User: A phenylalanine on a loop of the thiamine biosynthesis protein ThiS lies in the site facing this 81-residue minibinder.

The ThiS target: MRITLNNEIMELDDDHSLLAVLTKRGFDQAYYAAAVNRHFIPRSLHGETLLKEGDVIEIISPMQGG

The starting binder: SVGELEGAFELIFNIFEKASSLRKLRLVLRIAIAFLKYVIKELRKEENKEDIKKLKEIIRKAKRLIRRIKRAIKRLEEALQ

Predicted starting complex, target first:
């Protein structure tokens, strides 16, 4: 399955949750803000938010270089 | 919860303060707008008076932050012309 993360195409294999994307890119231990298709997703819902083909994910953190 | 949303606002604010590129500023703007819409939706569902006050304050601060981000973007765009 293909999604867009911060304007880059990313392939997801088995776990299609937003949390899986965050974990794969190393965001699982950091503070961050996330949106899916321009909808803000609070952190408590990241594990239950399922992605679909072509979703546009935006993730931002203070620790990501500007 | 309101506490989670207060934390999310502080995070978005900190990201804006550290953002130095148009790419990062445009991204934080989109997330700030999405966040504002989410908090407005939560305010409509809230019945607790103390939480209503907190959500209204978050909305006021988010609107002000969005204006600041838009001004920062305009400044950088003009500087790059």
């Amino acid at each position: 399955m293909r999604i867009t993360l911060n304007n880059e195409i990313m392939e997801l294999d088995d776990d299609h949750s937003l949390l899986a994307v965050l974990t794969k890119r190393g965001f699982d231990q950091a503070y961050y803000a996330a949106a899916v298709n321009r909808h803000f997703i609070p952190r408590s819902l990241h594990g239950e938010t399922l992605l679909k083909e072509g979703d546009v994910i935006e993730i931002i953190s203070p620790m990501q270089g500007g | 919860s309101v506490g989670e949303l207060e934390g999310a606002f502080e995070l978005i604010f900190n990201i804006f303060e550290k953002a130095s590129s148009l790419r990062k500023l445009r991204l934080v703007l989109r997330i700030a707008i999405a966040f504002l819409k989410y908090v407005i939706k939560e305010l409509r569902k809230e019945e607790n008076k103390e939480d209503i006050k907190k959500l209204k304050e978050i909305i006021r601060k988010a609107k002000r932050l969005i204006r600041r981000i838009k001004r920062a973007i305009k400044r950088l765009e003009e500087a790059l012309q």

How do they meet?

Reply: That phenylalanine, the target's F40, meets A34, F35 and Y38 on binder helix 2. The target's I60 lies against I15 on binder helix 1 and K24, L27 and I31 on helix 2. All structures and binding effects here are model predictions, so experiments might show something different.

User: Label A to I at binder position 34 as a gain, a loss or neutral for binding.

Reply: A large predicted loss. A34 touches the target's F40, while isoleucine also reaches A35, R38 and H39. Binder R30 and I31 lose packing against target R38 and A33 respectively, suggesting that the bulk displaces the helix.

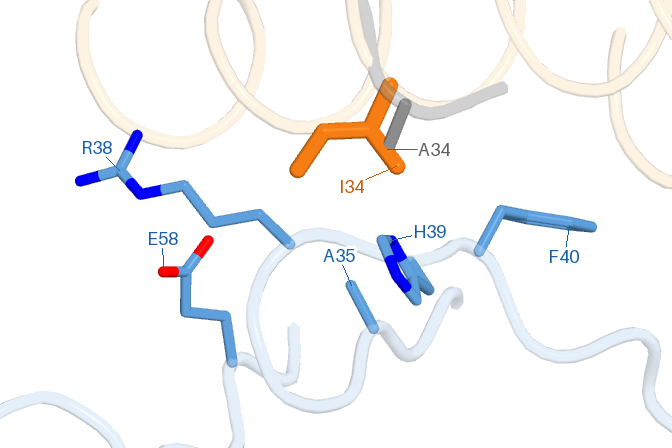
A to I at position 34, old side chain gray and new orange, with target residues including H39 and F40 in blue. These views use one predicted model apiece and draw its polar contacts as dashes; the discussion ignores those that don't recur across predictions.

User: Is E to F at position 4, in helix 1, harmful or helpful?

Reply: Neither; it is predicted to be roughly neutral. Hydrogen bonds to the target's R43 backbone and S44 give way to packing against P42.

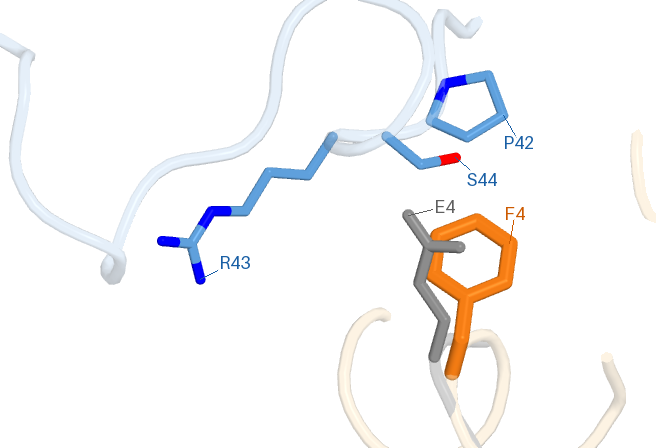
E to F at position 4, near target P42, R43 and S44.

User: Does A to R at position 8 make the binder stick better?

Reply: No, predicted binding is worse. This helix 1 alanine only grazes the target's F40. Arginine rests on it and hydrogen-bonds to the backbone of Q29, A30 and Y32, but binder R30 and I31 lose some packing. Accommodating it may unsettle helix 2.

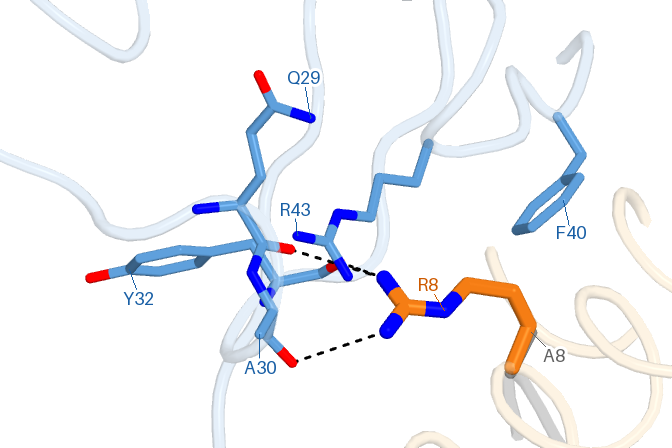
A to R at position 8, near target Q29, A30, Y32 and F40.

User: Is binding gained or reduced with I to V at position 31?

Reply: Gained, in the prediction, making this the current lead. Valine keeps isoleucine's contacts with target A33, E58 and I60. Binder I12 now reaches target I60 and binder L27 reaches target N6, although K24 leaves I60. The smaller side chain may let its neighbours settle closer.

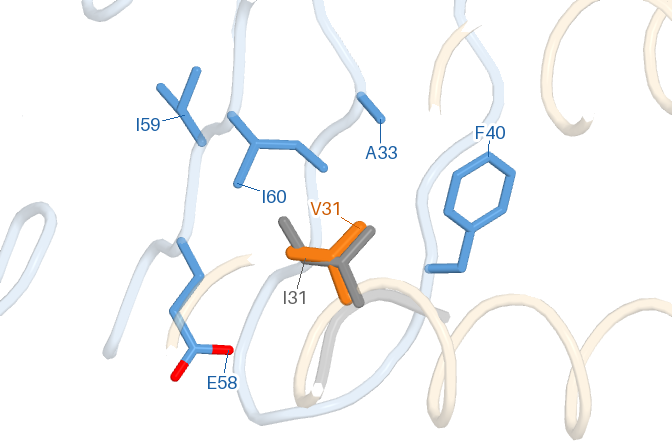
I to V at position 31, near target A33, E58 and I60.

User: Explain briefly how I to Y at position 12 changes binding.

Reply: It sharply erodes predicted binding. Both side chains reach from helix 1 to target A33 and I60, but with tyrosine, binder E4 loses a hydrogen bond to target S44, and binder K24 its bond to the S61 backbone. The ring is probably too large here.

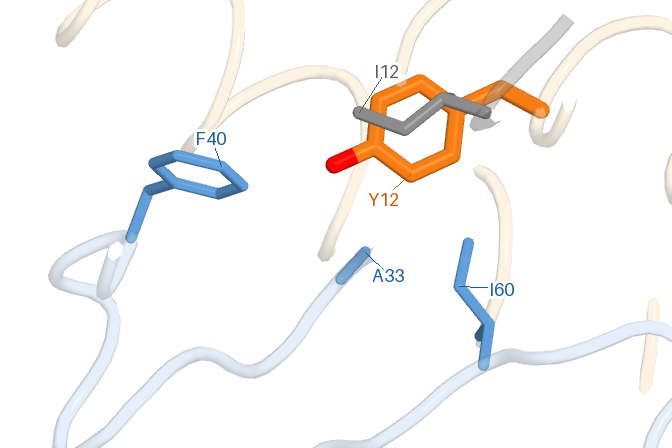
I to Y at position 12, near target A33, F40 and I60.

User: Is V to A at position 31 a gain, a loss or neutral?

Reply: A large computed loss, so valine stays. Alanine retains target I60 but gives up A33 and E58. The contacts gained with valine also vanish, though binder A8 picks up target F40. This spot seems to suit an intermediate size.

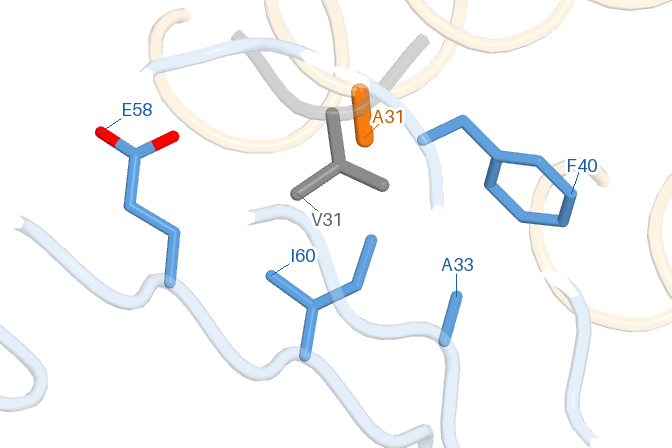
V to A at position 31, near target A33, E58 and I60.

User: Does E to L at position 4 help or harm the complex?

Reply: Neither, as modelled. Leucine makes no lasting target contact, so glutamate's hydrogen bonds appear dispensable.

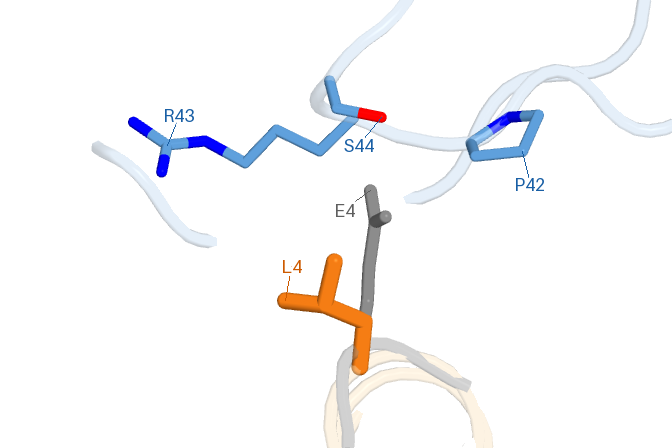
E to L at position 4, near target R43 and S44.

User: Does the next step, L to R at position 27, improve binding?

Reply: Yes, predicted binding improves, and R27 joins V31 in the current lead. Arginine preserves leucine's packing against target N6, E58 and I60, adding a hydrogen bond to N6 and a salt bridge to E58. Its long stem apparently replaces leucine while its charged tip suits the polar neighbours. Binder A34 also gains contact with target H39.

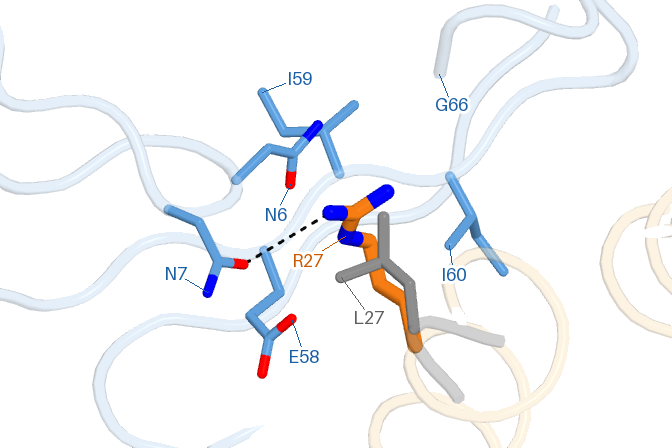
L to R at position 27, near target N6, E58 and I60.

User: Is binding gained or reduced with L to Y at position 5?

Reply: Neither; it is predicted to be about unchanged. This helix 1 leucine merely brushes target F40, and tyrosine finds no stable partner.

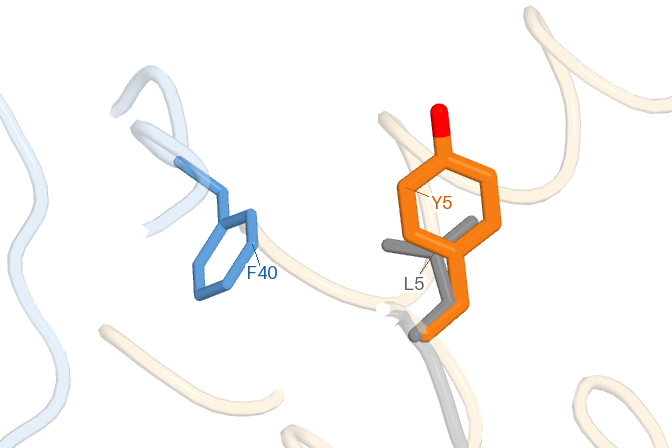
L to Y at position 5, near target F40.

User: What does A to V at position 34 do?

Reply: It erodes modelled binding. Valine adds target R38 to alanine's contacts with H39 and F40. Binder L11 gains target P62, but binder R30 and I12 lose their packing on R38 and I60. As with isoleucine, a branched side chain seems to crowd this spot.

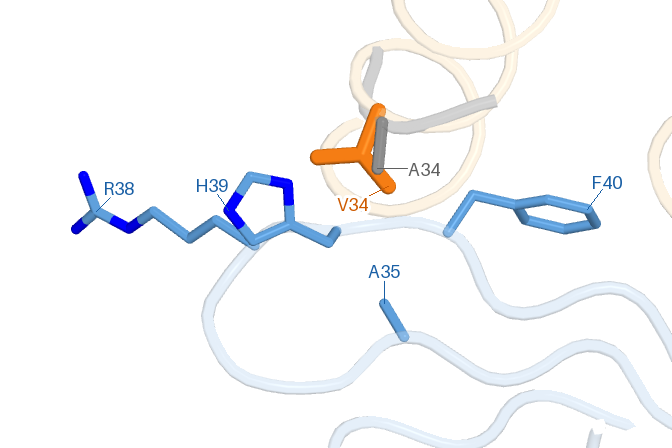
A to V at position 34, near target R38, H39 and F40.

User: How would you label E to Q at position 4: gain, loss or neutral?

Reply: Neutral, by prediction. Glutamine still hydrogen-bonds to target S44, dropping the backbone bonds and the negative charge at no evident cost.

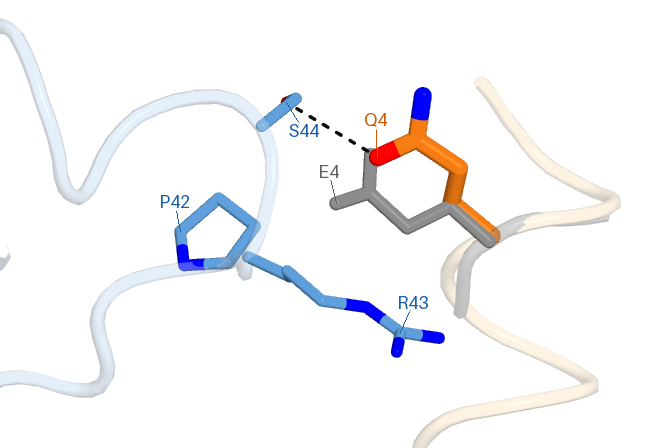
E to Q at position 4, near target R43 and S44.

User: Is K to I at position 18, in helix 1, helpful or harmful?

Reply: Neither; the computed result is roughly neutral. Isoleucine sits against target P62, which lysine only skims, but the added contact brings no clear benefit.

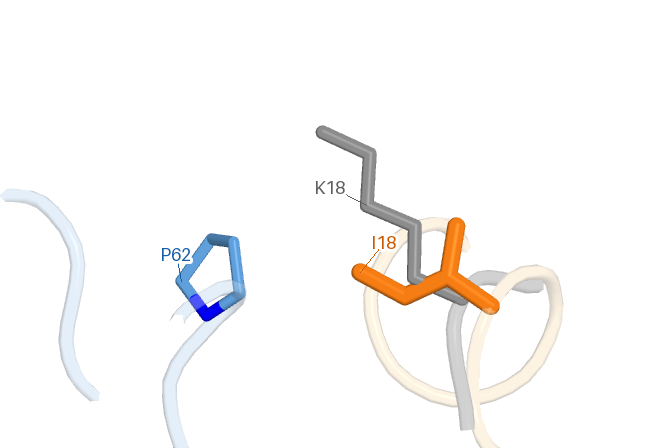
K to I at position 18, near target P62.

User: Does R to Y at position 30 make the binder hold on better?

Reply: No, it is expected to bind worse. Tyrosine maintains this helix 2 position's packing against target R38 and E58 but loses the salt bridge to E58. That pairing probably outweighs any repulsion between arginine and the target's R38.

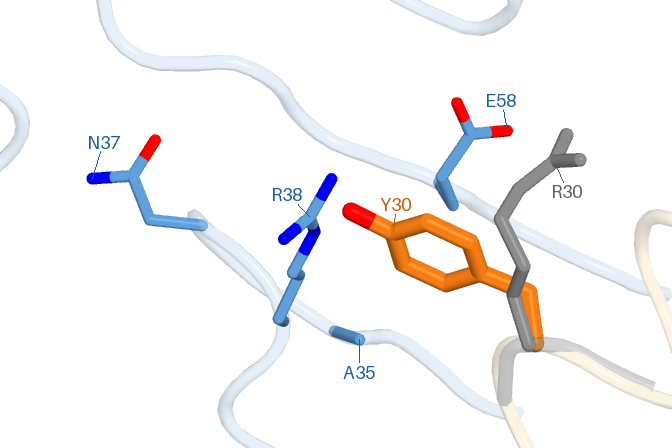
R to Y at position 30, near target R38 and E58.

User: Does binding rise or fall with E to W at position 4?

Reply: Neither, in the model. Like phenylalanine, tryptophan trades hydrogen bonds with target R43 and S44 for contact with P42.

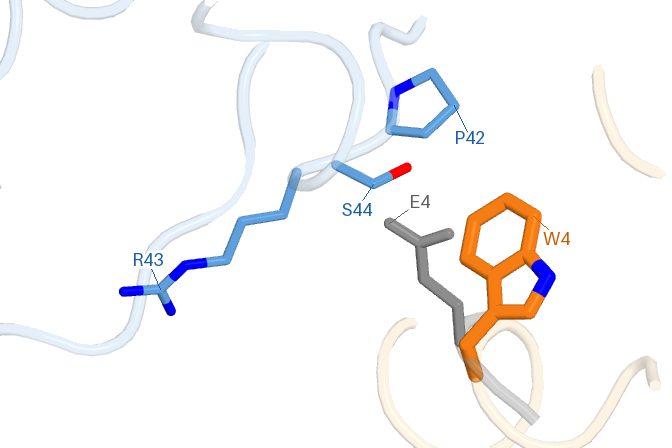
E to W at position 4, near target P42, R43 and S44.

User: Briefly, how does L to V at position 5 change binding?

Reply: It leaves predicted binding about as is. Leucine's glancing contact with target F40 disappears, while binder A8 comes to rest on that ring.

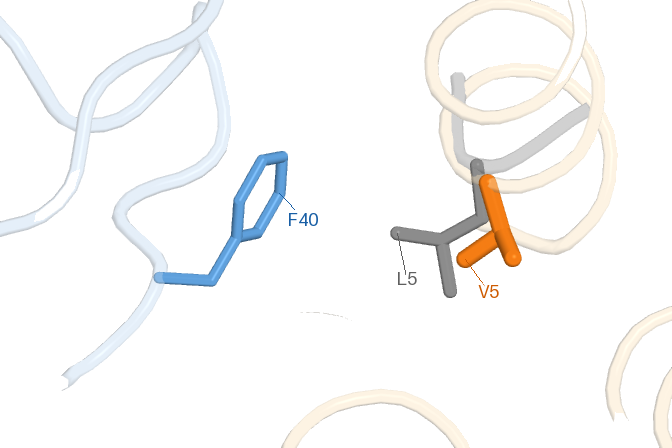
L to V at position 5, near target F40.

User: Label E to L at position 4, now with R27 present, as gain, loss or neutral.

Reply: Neutral again in the prediction. Leucine just brushes target R43 and S44, where glutamate makes hydrogen bonds.

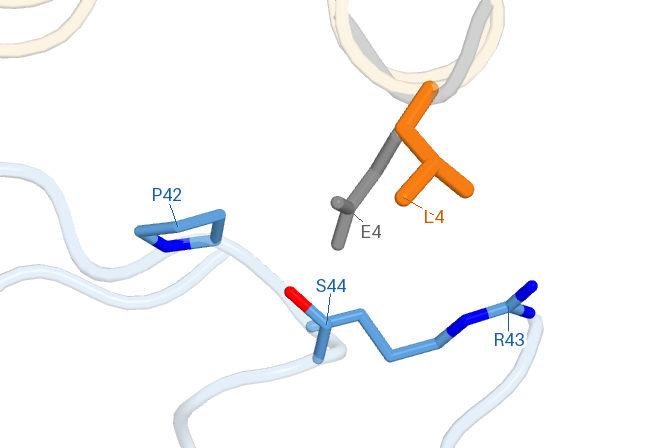
E to L at position 4, beside target P42, R43 and S44.

User: Is E to D at position 50 harmful or helpful?

Reply: Neither, as computed. This position is in helix 3, and neither acidic side chain makes sustained contact with the target.

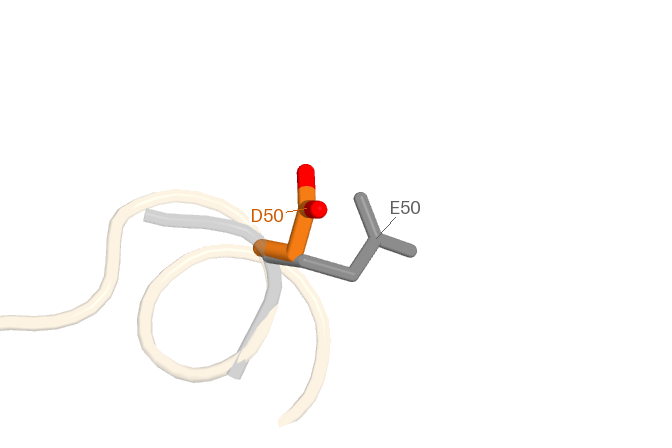
E to D at position 50, with no target residue close enough to show.

User: Which design comes out best overall?

Reply: The current lead, with two mutations: I to V at position 31 and L to R at position 27. It is predicted to bind far better than the start, with a confidently modelled interface.

Its sequence: SVGELEGAFELIFNIFEKASSLRKLRRVLRVAIAFLKYVIKELRKEENKEDIKKLKEIIRKAKRLIRRIKRAIKRLEEALQ

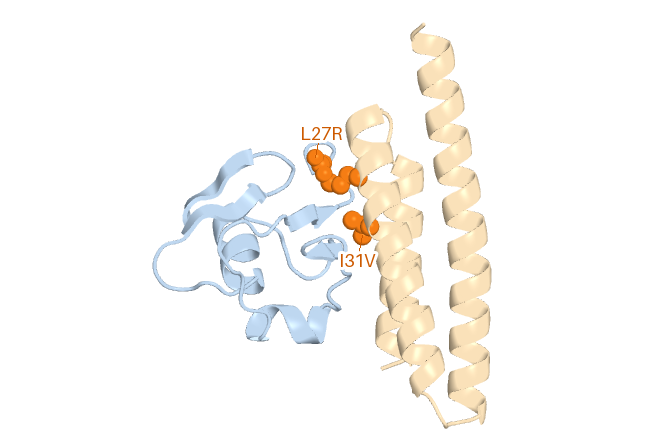
The final complex, target pale blue and binder pale orange, with the changed side chains R27 and V31 as orange spheres.

User: What does this target want from a binder?

Reply: The predictions favor closely fitted hydrophobic side chains around the target's I60, supplied by binder I12, I15, V28 and V31, with valine preferred to isoleucine or alanine at 31. They also favor arginines at binder positions 27 and 30, paired with the target's E58. Against the target's F40, they prefer a small alanine at 34; binder F35 and Y38 also cover that ring, though neither is varied here.

The mutations to avoid are branched side chains at 34, arginine at 8, alanine at 31 and tyrosine at 12 or 30. Those tried at 4, 5, 18 and 50 make little predicted difference. Extra contacts at one position can come at the expense of others, so the predictions favor side chains that let both helices sit well.